# Fitting a helical minibinder to a SnoaL-like protein

How can a binder cover a greasy patch without stranding the polar groups around it? That is the problem posed by this site on a SnoaL-like domain-containing protein from Streptomyces, where methionine, phenylalanine and valine side chains lie among acids, a histidine and exposed backbone. All structures and changes in binding described here are computed from predicted interfaces, and none is measured.

The target sequence: MTEHPTPLHTLYGRWLEDLWNGDPSVAAEIVSPDFVGHWPDHEVHGPDGLAAAVRETHAMFDGVSFTLAVGPLVDGDMVAGRWIGSGKSRQGTARFIGNDILRARDGLFTEYWVATVVLP

The starting binder, 94 residues long: SEELRRVADARMEAGRVTQKLKFKMAVIQVYIANVEKELASGKPGKKEEKELKALKAELEQEAKDLAKGYKKYMKLYRKYDKKLKKLAGLPDDQ

This is the structural model for those sequences.
């Protein structure tokens, strides 16, 4: 009963599993050279900027993972997903949530908007 | 211009640091709550309780240090954002 994933469903899967849950160095395979990521107070540019943002997030915890909670929803060149993040430490687990909105062109993400909040 | 680019880069770095500090502050509050929950459980013995109270104090000090950094970089972000908008010919209140 499961429909075939589209190219953008597959690309978002790589965004979560290969990049955010995996190896930051794969960023150039997933986003374009002119990629812009919009965080609330700053922007991240290109695959190198994105890789650095992922490394910074990974370094905050003894282990971190992101699990898809809603989506991905694909409409034209746009993808939206909602995820739950889990960051482990000796003092327990911190959980956070976020919504991804992404635009794609030619099989790569070119623009990203994220909002995230840490759960009590 | 080179000044425009310099100010844009400074705003972006201030924004990146601000967002990182805000996130870290929220995470450390979760860790403090976890320690408080363990202390309230009644399960720790006297030695463990003393160690947990010391850990809580360390976490609270780290939260204070993060808060100081957050205030500093948020002020810098607002300063550079205002300057960038003026250099780019944009109104301050947009």
């Amino acid at each position: 009963m499961t429909e075939h994933p589209t190219p953008l469903h597959t690309l978002y899967g790589r965004w979560l599993e290969d990049l955010w849950n995996g190896d930051p160095s794969v960023a150039a395979e997933i986003v374009s050279p002119d990629f812009v990521g919009h965080w609330p107070d700053h922007e991240v540019h290109g695959p190198d900027g994105l890789a650095a943002a992922v490394r910074e997030t990974h370094a905050m915890f003894d282990g971190v993972s992101f699990t898809l909670a809603v989506g991905p929803l694909v409409d034209g060149d746009m993808v939206a997903g909602r995820w739950i993040g889990s960051g482990k430490s000796r003092q327990g687990t911190a959980r956070f949530i976020g919504n991804d909105i992404l635009r794609a062109r030619d099989g790569l993400f070119t623009e990203y908007w994220v909002a995230t909040v840490v759960l009590p | 211009s080179e000044e425009l680019r310099r100010v844009a880069d400074a705003r972006m770095e201030a924004g990146r640091v601000t967002q990182k500090l805000k996130f870290k502050m929220a995470v450390i509050q979760v860790y403090i709550a976890n320690v408080e929950k363990e202390l309230a459980s009644g399960k720790p013995g006297k030695k463990e309780e003393k160690e947990l109270k010391a850990l809580k104090a360390e976490l609270e000090q780290e939260a204070k240090d993060l808060a100081k950094g957050y205030k500093k970089y948020m002020k810098l972000y607002r300063k550079y954002d205002k300057k960038l908008k003026k250099l780019a010919g944009l109104p301050d209140d947009q």

The binder meets the target mainly through its first helix. Each mutant is compared with the parent sequence, meaning the best design up to that point.

## 1. What does Met12Asn do at one end of the interface?

The binder's Met12, in the first helix, rests against the target's Glu43 and His45. The mutant comes out far ahead in the prediction and becomes the parent sequence.

Asn12 lies against the target's His42 and hydrogen bonds to the backbone of Glu43. A short amide probably suits this polar stretch of strand better than a flexible, greasy methionine, because it gives the backbone a partner.

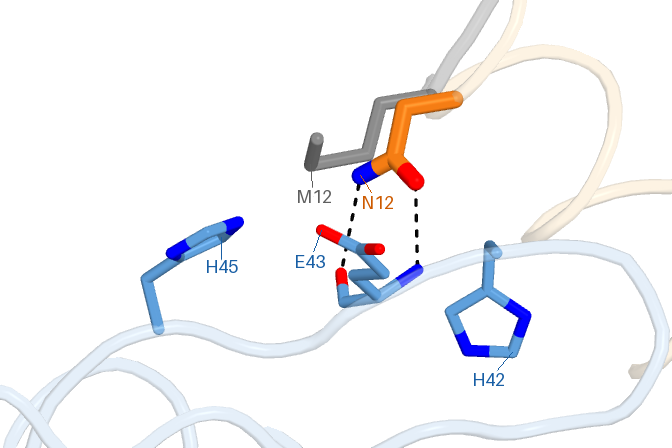
Met12Asn, with the old side chain in gray, the new one in orange, and the target's His42, Glu43 and His45 in blue. These views use one predicted model apiece and draw its polar contacts as dashes; the discussion ignores those that don't recur across predictions.

## 2. How do the larger side chains of Asn12Tyr/Phe23Trp fare?

Asn12 holds the new backbone hydrogen bond, while Phe23, midway along the first helix, sits among the target's Met60, Phe61, Phe96 and Val118. In the prediction, this pair comes out far behind.

No reliable binding arrangement emerges. Losing the amide or crowding the hydrophobic patch could each be responsible.

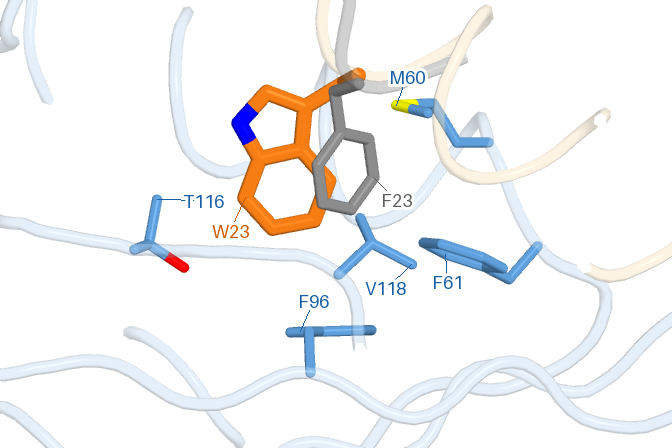
Phe23Trp beside the target's Met60, Phe61, Phe96 and Val118.

## 3. What follows from Gln19Asp/Val27Ile?

Both positions lie on the first helix, where Gln19 touches the target's His42 and Val27 meets its Phe61, Ala94 and Val118. The mutant comes out ahead in the prediction, and both mutations are carried forward.

Asp19 fits against the target's Pro40, Asp41 and His42, hydrogen bonding to His42 and the Asp41 backbone. Those bonds may outweigh the repulsion between the two nearby aspartates. Ile27 keeps valine's partners and may fill the space more snugly. Neither mutation can be credited alone.

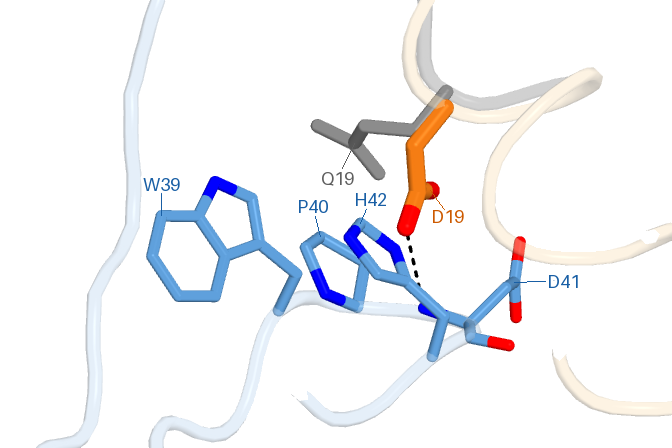
Gln19Asp with the target's Trp39, Pro40, Asp41 and His42.

## 4. What happens with the branched side chains of Asn12Ile/Asp19Thr?

The binder's Asn12 and Asp19 both touch the target's His42 and bond to the backbone on either side of it. Replacing them puts the mutant far behind in the prediction.

The model cannot place this binder with confidence. Isoleucine's side chain cannot hydrogen bond and threonine's has less reach than aspartate's, so two polar anchors may be lost together.

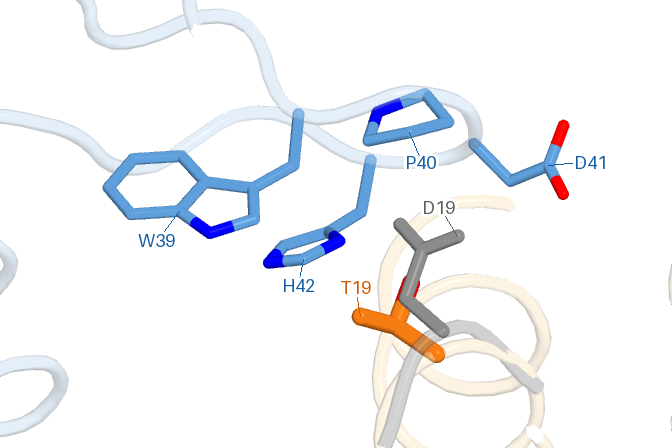
Asp19Thr, overlaid on the parent's pose, near the target's Pro40, Asp41 and His42.

## 5. How does Tyr31Lys affect the other end of the interface?

Tyr31, on the first helix, hydrogen bonds to the target's Ser89 and leans on Gln91. With lysine there, the design comes out far behind in the prediction.

Its position on the target becomes uncertain. The likely reason is that a flexible, charged chain cannot supply the broad packing surface of a ring.

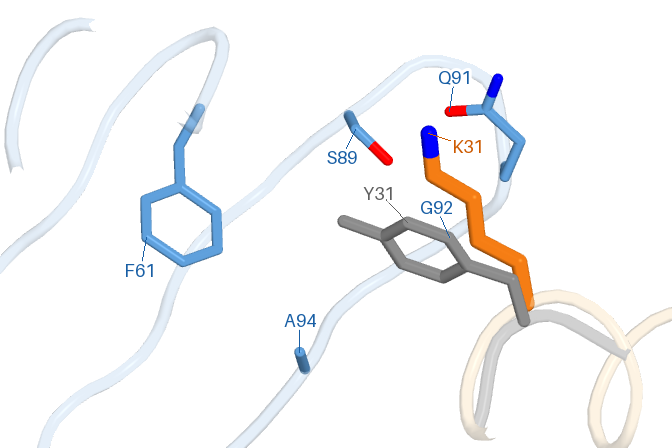
Tyr31Lys, overlaid on the parent's pose, near the target's Ser89, Gln91 and Ala94.

## 6. What does Pro91Thr change in the binder's tail?

The binder's Pro91 sits in the terminal loop and makes no lasting contact with the target. The prediction puts the mutant about level with the parent sequence, which is retained.

Threonine finds no partner either, suggesting that the rigidity of proline here matters little to the interface.

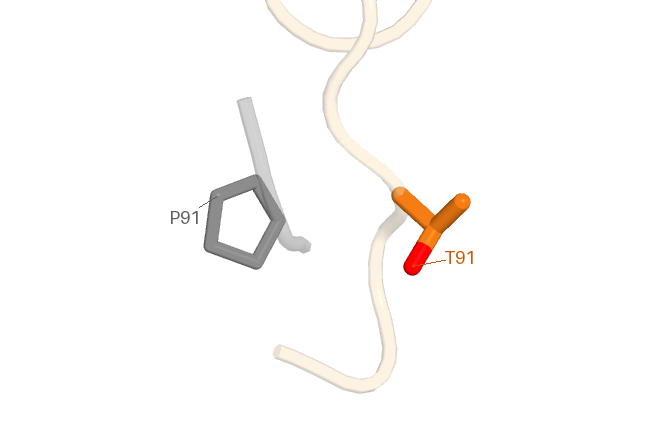
Pro91Thr, with the old binder overlaid on the new pose and no target residue near enough to draw.

## 7. Where does Tyr31Phe/Ala54Lys leave the design?

Tyr31 bonds to the target's Ser89 and touches Gln91, whereas Ala54, on the second helix, has no regular partner. This mutant comes out ahead in the prediction, and both mutations join the parent sequence.

Phe31 gives up the hydrogen bond but lies along the target's Gln91, Gly92, Thr93 and Ala94, and the binder's Glu62 gains a hydrogen bond to Gln91. Without its hydroxyl, the ring may settle closer to this turn. Lys54 makes no lasting contact, though a contribution from it cannot be excluded.

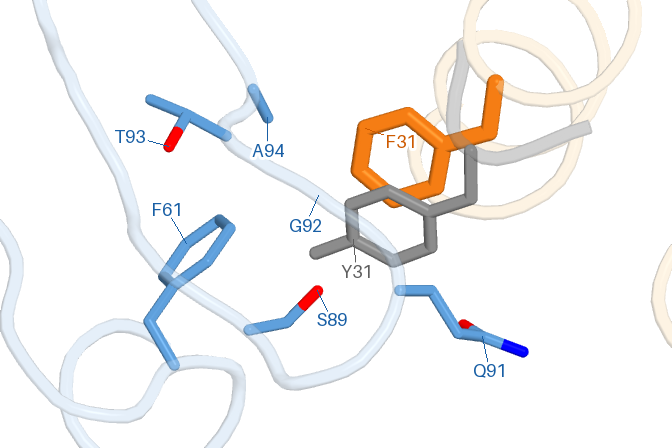
Tyr31Phe with the target's Ser89, Gln91, Gly92, Thr93 and Ala94.

## 8. What is the effect of replacing two lysines in Lys20Leu/Lys47Glu?

Lys20, on the first helix, lies against the target's Met60 and forms a salt bridge with Glu56. Lys47, on the second, has no steady contact. In the prediction, the mutant falls far behind.

No dependable complex is found. The missing salt bridge is the more obvious suspect, but this pair cannot separate it from the charge reversal at position 47.

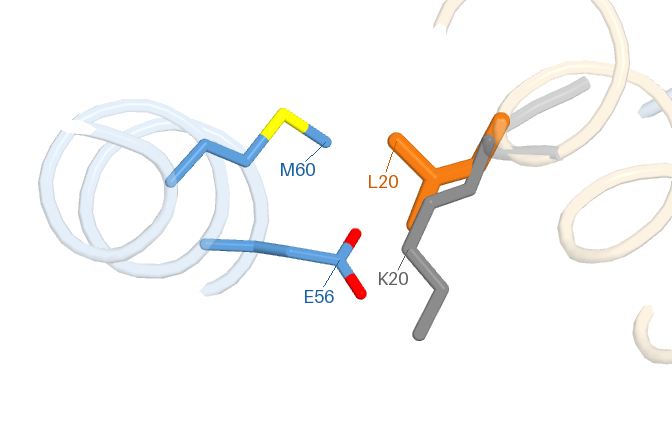
Lys20Leu, overlaid on the parent's pose, beside the target's Glu56 and Met60.

## 9. What comes of altering backbone flexibility with Gly45Ser/Leu87Pro?

The binder's Gly45 lies in the loop between the helices and Leu87 near the end of the second, and neither engages the target. The mutant comes out roughly even in the prediction and is not kept.

The new residues also stay out of the interface, although the binder's Tyr77 now touches the target's Asp41. Proline usually disrupts helices, but is perhaps tolerated so near the end of one.

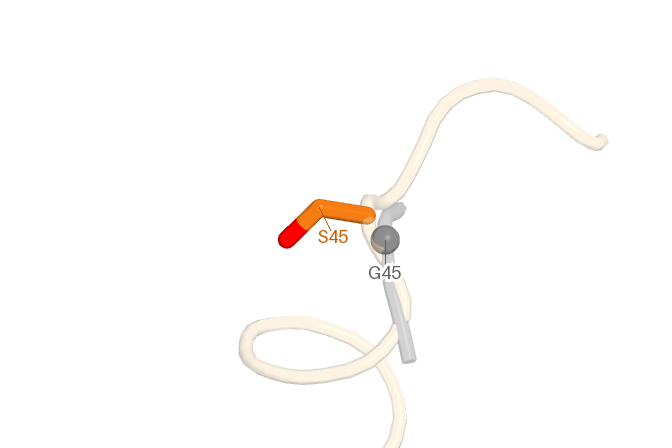
Gly45Ser, with no target residue close enough to show.

## 10. How does Asp19Glu/Phe31Asn compare?

Asp19 bonds to the target's Asp41 backbone and His42, and Phe31 covers its turn from Gln91 to Ala94. The mutant comes out behind in the prediction.

Glu19 keeps similar bonds and adds one to the His42 backbone, while Asn31 touches Gly92 and bonds to the backbone of Gln91 and Thr93. However, a salt bridge between the binder's Lys22 and the target's Asp41 disappears. The added hydrogen bonds apparently do not repay the loss of that bridge and the ring.

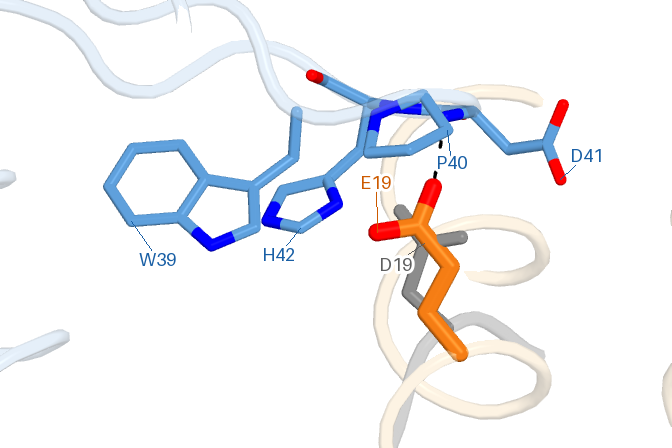
Asp19Glu beside the target's Trp39, Pro40, Asp41 and His42.

## 11. What does Lys20Leu do by itself?

Here the binder keeps Lys47 and changes only Lys20, the partner of the target's Glu56 and Met60. The single mutation leaves the design far behind in the prediction.

Again there is no trustworthy pose, so this mutation is enough to account for mutant 8. Leucine could plausibly pack against methionine, but it offers Glu56 no countercharge.

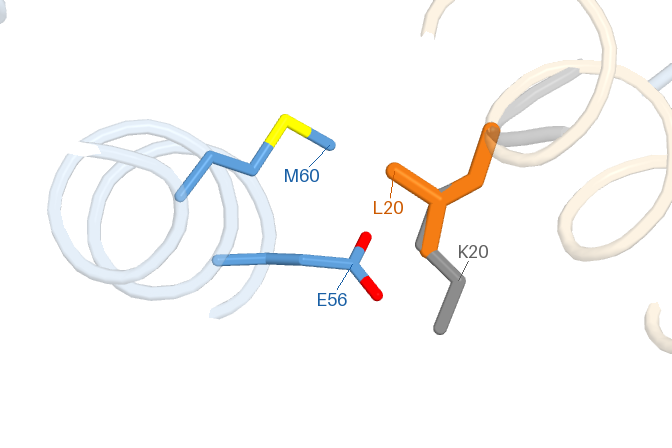
Lys20Leu alone, overlaid on the parent's pose, with the target's Glu56 and Met60.

## 12. What results from trimming a side chain with Val35Ala?

Val35 sits on the first helix, one turn past Phe31, without a steady target contact. Mutant and parent sequence come out about level in the prediction, so valine stays.

Ala35 makes no contact either, and the position seems to lie beyond the binding face.

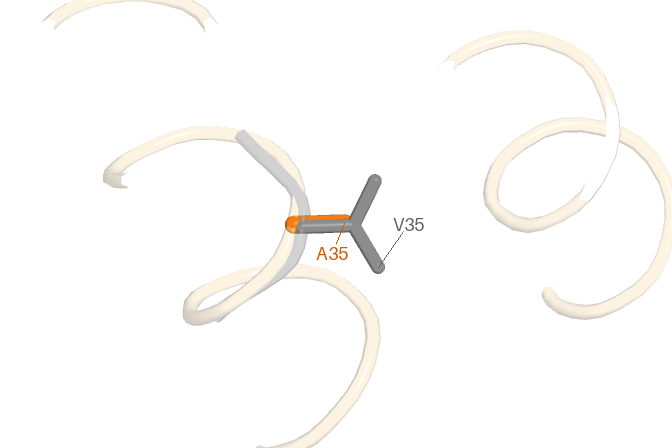
Val35Ala, with no target residue within drawing distance.

## 13. How does the interface respond to Ile27Phe/Glu62Asn?

Ile27 nestles against the target's Phe61, Ala94 and Val118, and Glu62 reaches from the second helix to its Gln91. The prediction places this mutant far behind.

Its binding geometry is unresolved. A space that accepts valine and isoleucine may be too tight for a ring, and the shorter Asn62 may also fail to reach Gln91.

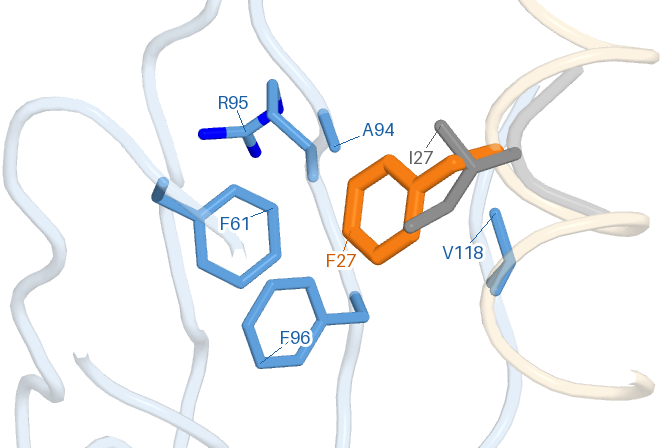
Ile27Phe, overlaid on the parent's pose, among the target's Phe61, Ala94, Phe96 and Val118.

## 14. What does the added hydrophobic surface of Lys20Ile/Ala26Val bring?

Lys20 pairs with the target's Glu56 and touches Met60, while Ala26, also on the first helix, meets its Val118. Together the mutations come out far behind in the prediction.

The model settles on no convincing complex. As with leucine, losing the charge at position 20 is a likely cause, though Val26 might also crowd Val118.

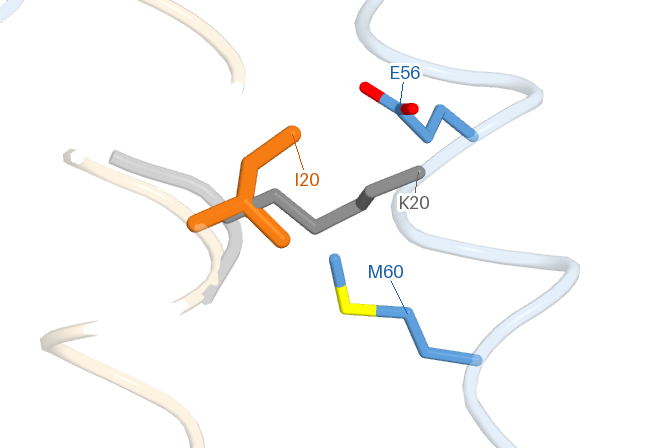
Lys20Ile, overlaid on the parent's pose, next to the target's Glu56 and Met60.

## 15. What happens when Phe31Tyr/Tyr80Leu restores a hydroxyl at position 31?

Phe31 lies along the target's Gln91 to Ala94, and Tyr80, on the second helix, has no lasting contact. In the prediction, the mutant comes out behind the parent sequence.

Tyr31 regains its bond to the target's Ser89 but packs only against Gln91, and Leu80 has no partner. The binder's Lys22 and Glu62 lose their links to Asp41 and Gln91. This mirrors mutant 7 and suggests a preference for phenylalanine, although both comparisons include a second mutation.

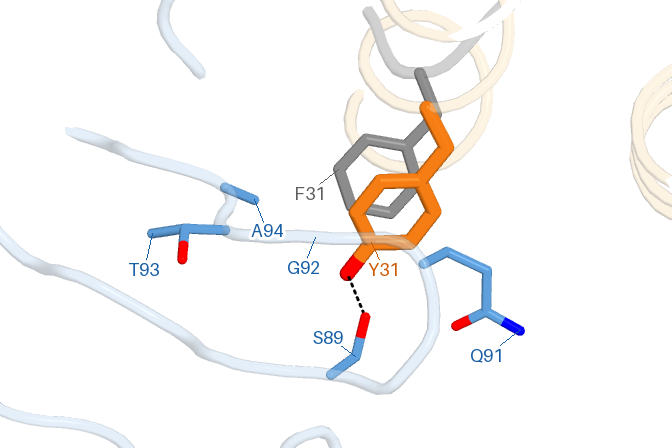
Phe31Tyr with the target's Ser89, Gln91, Gly92, Thr93 and Ala94.

## 16. How does an aliphatic side chain perform in Phe31Leu?

This mutation exchanges the ring covering the target's Gln91 to Ala94 for a branched hydrocarbon. The design comes out far behind in the prediction.

No pose is well supported, so hydrophobicity alone seems insufficient. A flat ring probably matches the backbone around the target's Gly92, and leucine offers neither that shape nor the hydrogen bonds that may partly compensate with asparagine.

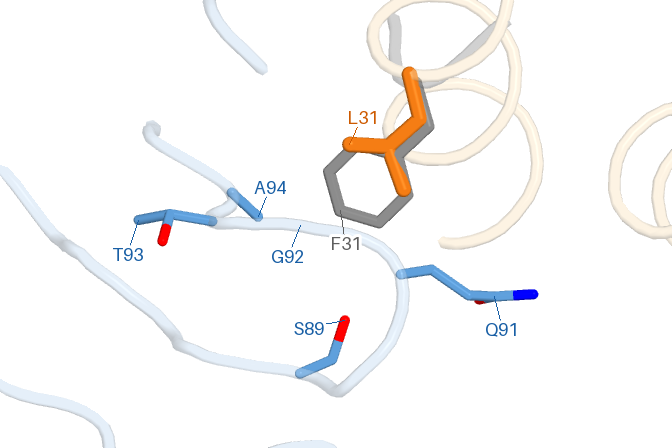
Phe31Leu, overlaid on the parent's pose, beside the target's Gln91, Gly92, Thr93 and Ala94.

## 17. What do two new rings do in Arg16Tyr/Leu59Phe?

Arg16, on the first helix, touches the target's His42 and forms a salt bridge with Glu56. Leu59, on the second, rests on the target's Gln91. The prediction has the mutant far behind.

It cannot be positioned reliably. Removing a positive partner of Glu56 would fit the results at position 20, but extra bulk at position 59 could also contribute.

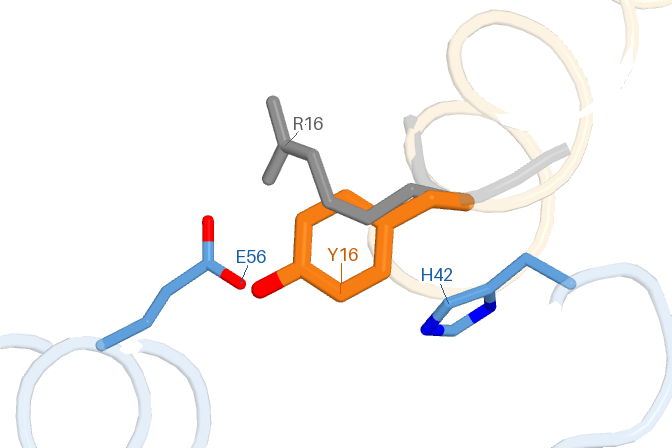
Arg16Tyr, overlaid on the parent's pose, near the target's His42 and Glu56.

## 18. Where does Phe23Trp/Glu58Asn stand?

Phe23 occupies the target's patch of Met60, Phe61, Phe96 and Val118, and Glu58, on the second helix, forms a salt bridge with its Arg90. This mutant comes out far behind in the prediction.

No clear binding mode appears. Tryptophan also features in mutant 2, which suggests it is too large here, but it is never tested alone, and Asn58 removes a charge pair as well.

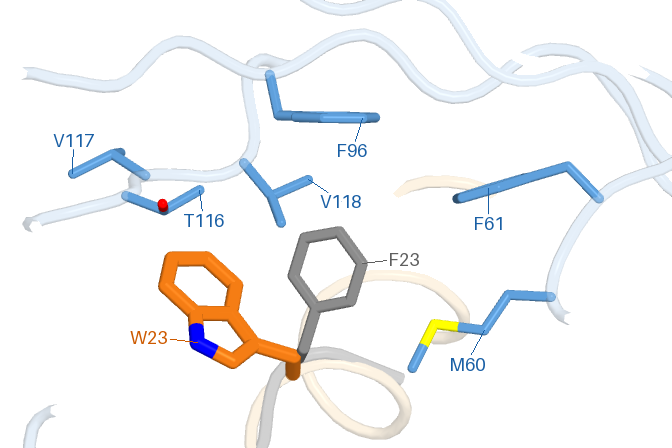
Phe23Trp, overlaid on the parent's pose, among the target's Met60, Phe61, Phe96 and Val118.

## Which design is best overall?

Mutant 7, which carries Met12Asn/Gln19Asp/Val27Ile/Tyr31Phe/Ala54Lys, leads the series and comes out far ahead of the starting binder in the prediction.

Its sequence: SEELRRVADARNEAGRVTDKLKFKMAIIQVFIANVEKELASGKPGKKEEKELKKLKAELEQEAKDLAKGYKKYMKLYRKYDKKLKKLAGLPDDQ

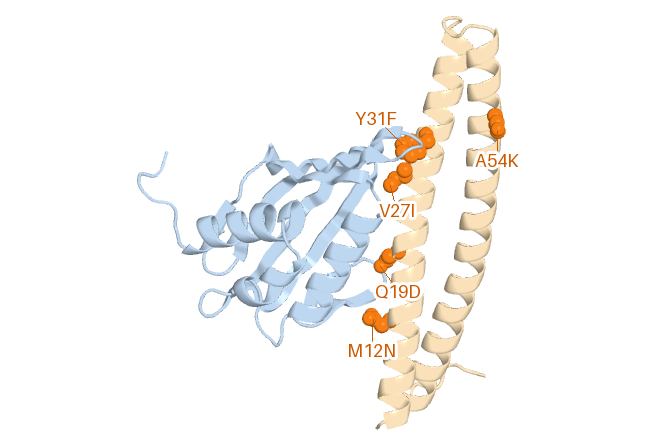
The final complex, with the target in pale blue, the binder in pale orange, and side chains that differ from the start as orange spheres.

## What does this target want from a binder?

The predictions favor a helix with a closely fitted hydrophobic middle. The binder's Phe23 and Ile27 cover the target's patch around Phe61 and Val118, flanked by Ala26 on Val118 and Val30 on Pro120. At binder position 31 they favor a flat ring against the turn from Gln91 to Ala94, apparently phenylalanine more than tyrosine.

Around that middle, they favor specific polar partners. Short hydrogen-bonding side chains, Asn12 and Asp19, reach the target's backbone on either side of His42, with Asn12 the only gain traced to a single mutation. Positive side chains at binder positions 16 and 20 pair with the target's Glu56. The binder's Lys22, Glu58 and Glu62 add modelled links to Asp41, Arg90 and Gln91 respectively, though their separate value is untested.

The clearest things to avoid, by these predictions, are leucine in place of Lys20 and leucine or lysine at position 31. Tryptophan at 23, phenylalanine at 27 and tyrosine at 16 also look unfavorable, on the weaker evidence of double mutants. Throughout, the predictions favor matching shape and charge over simply adding hydrophobic bulk.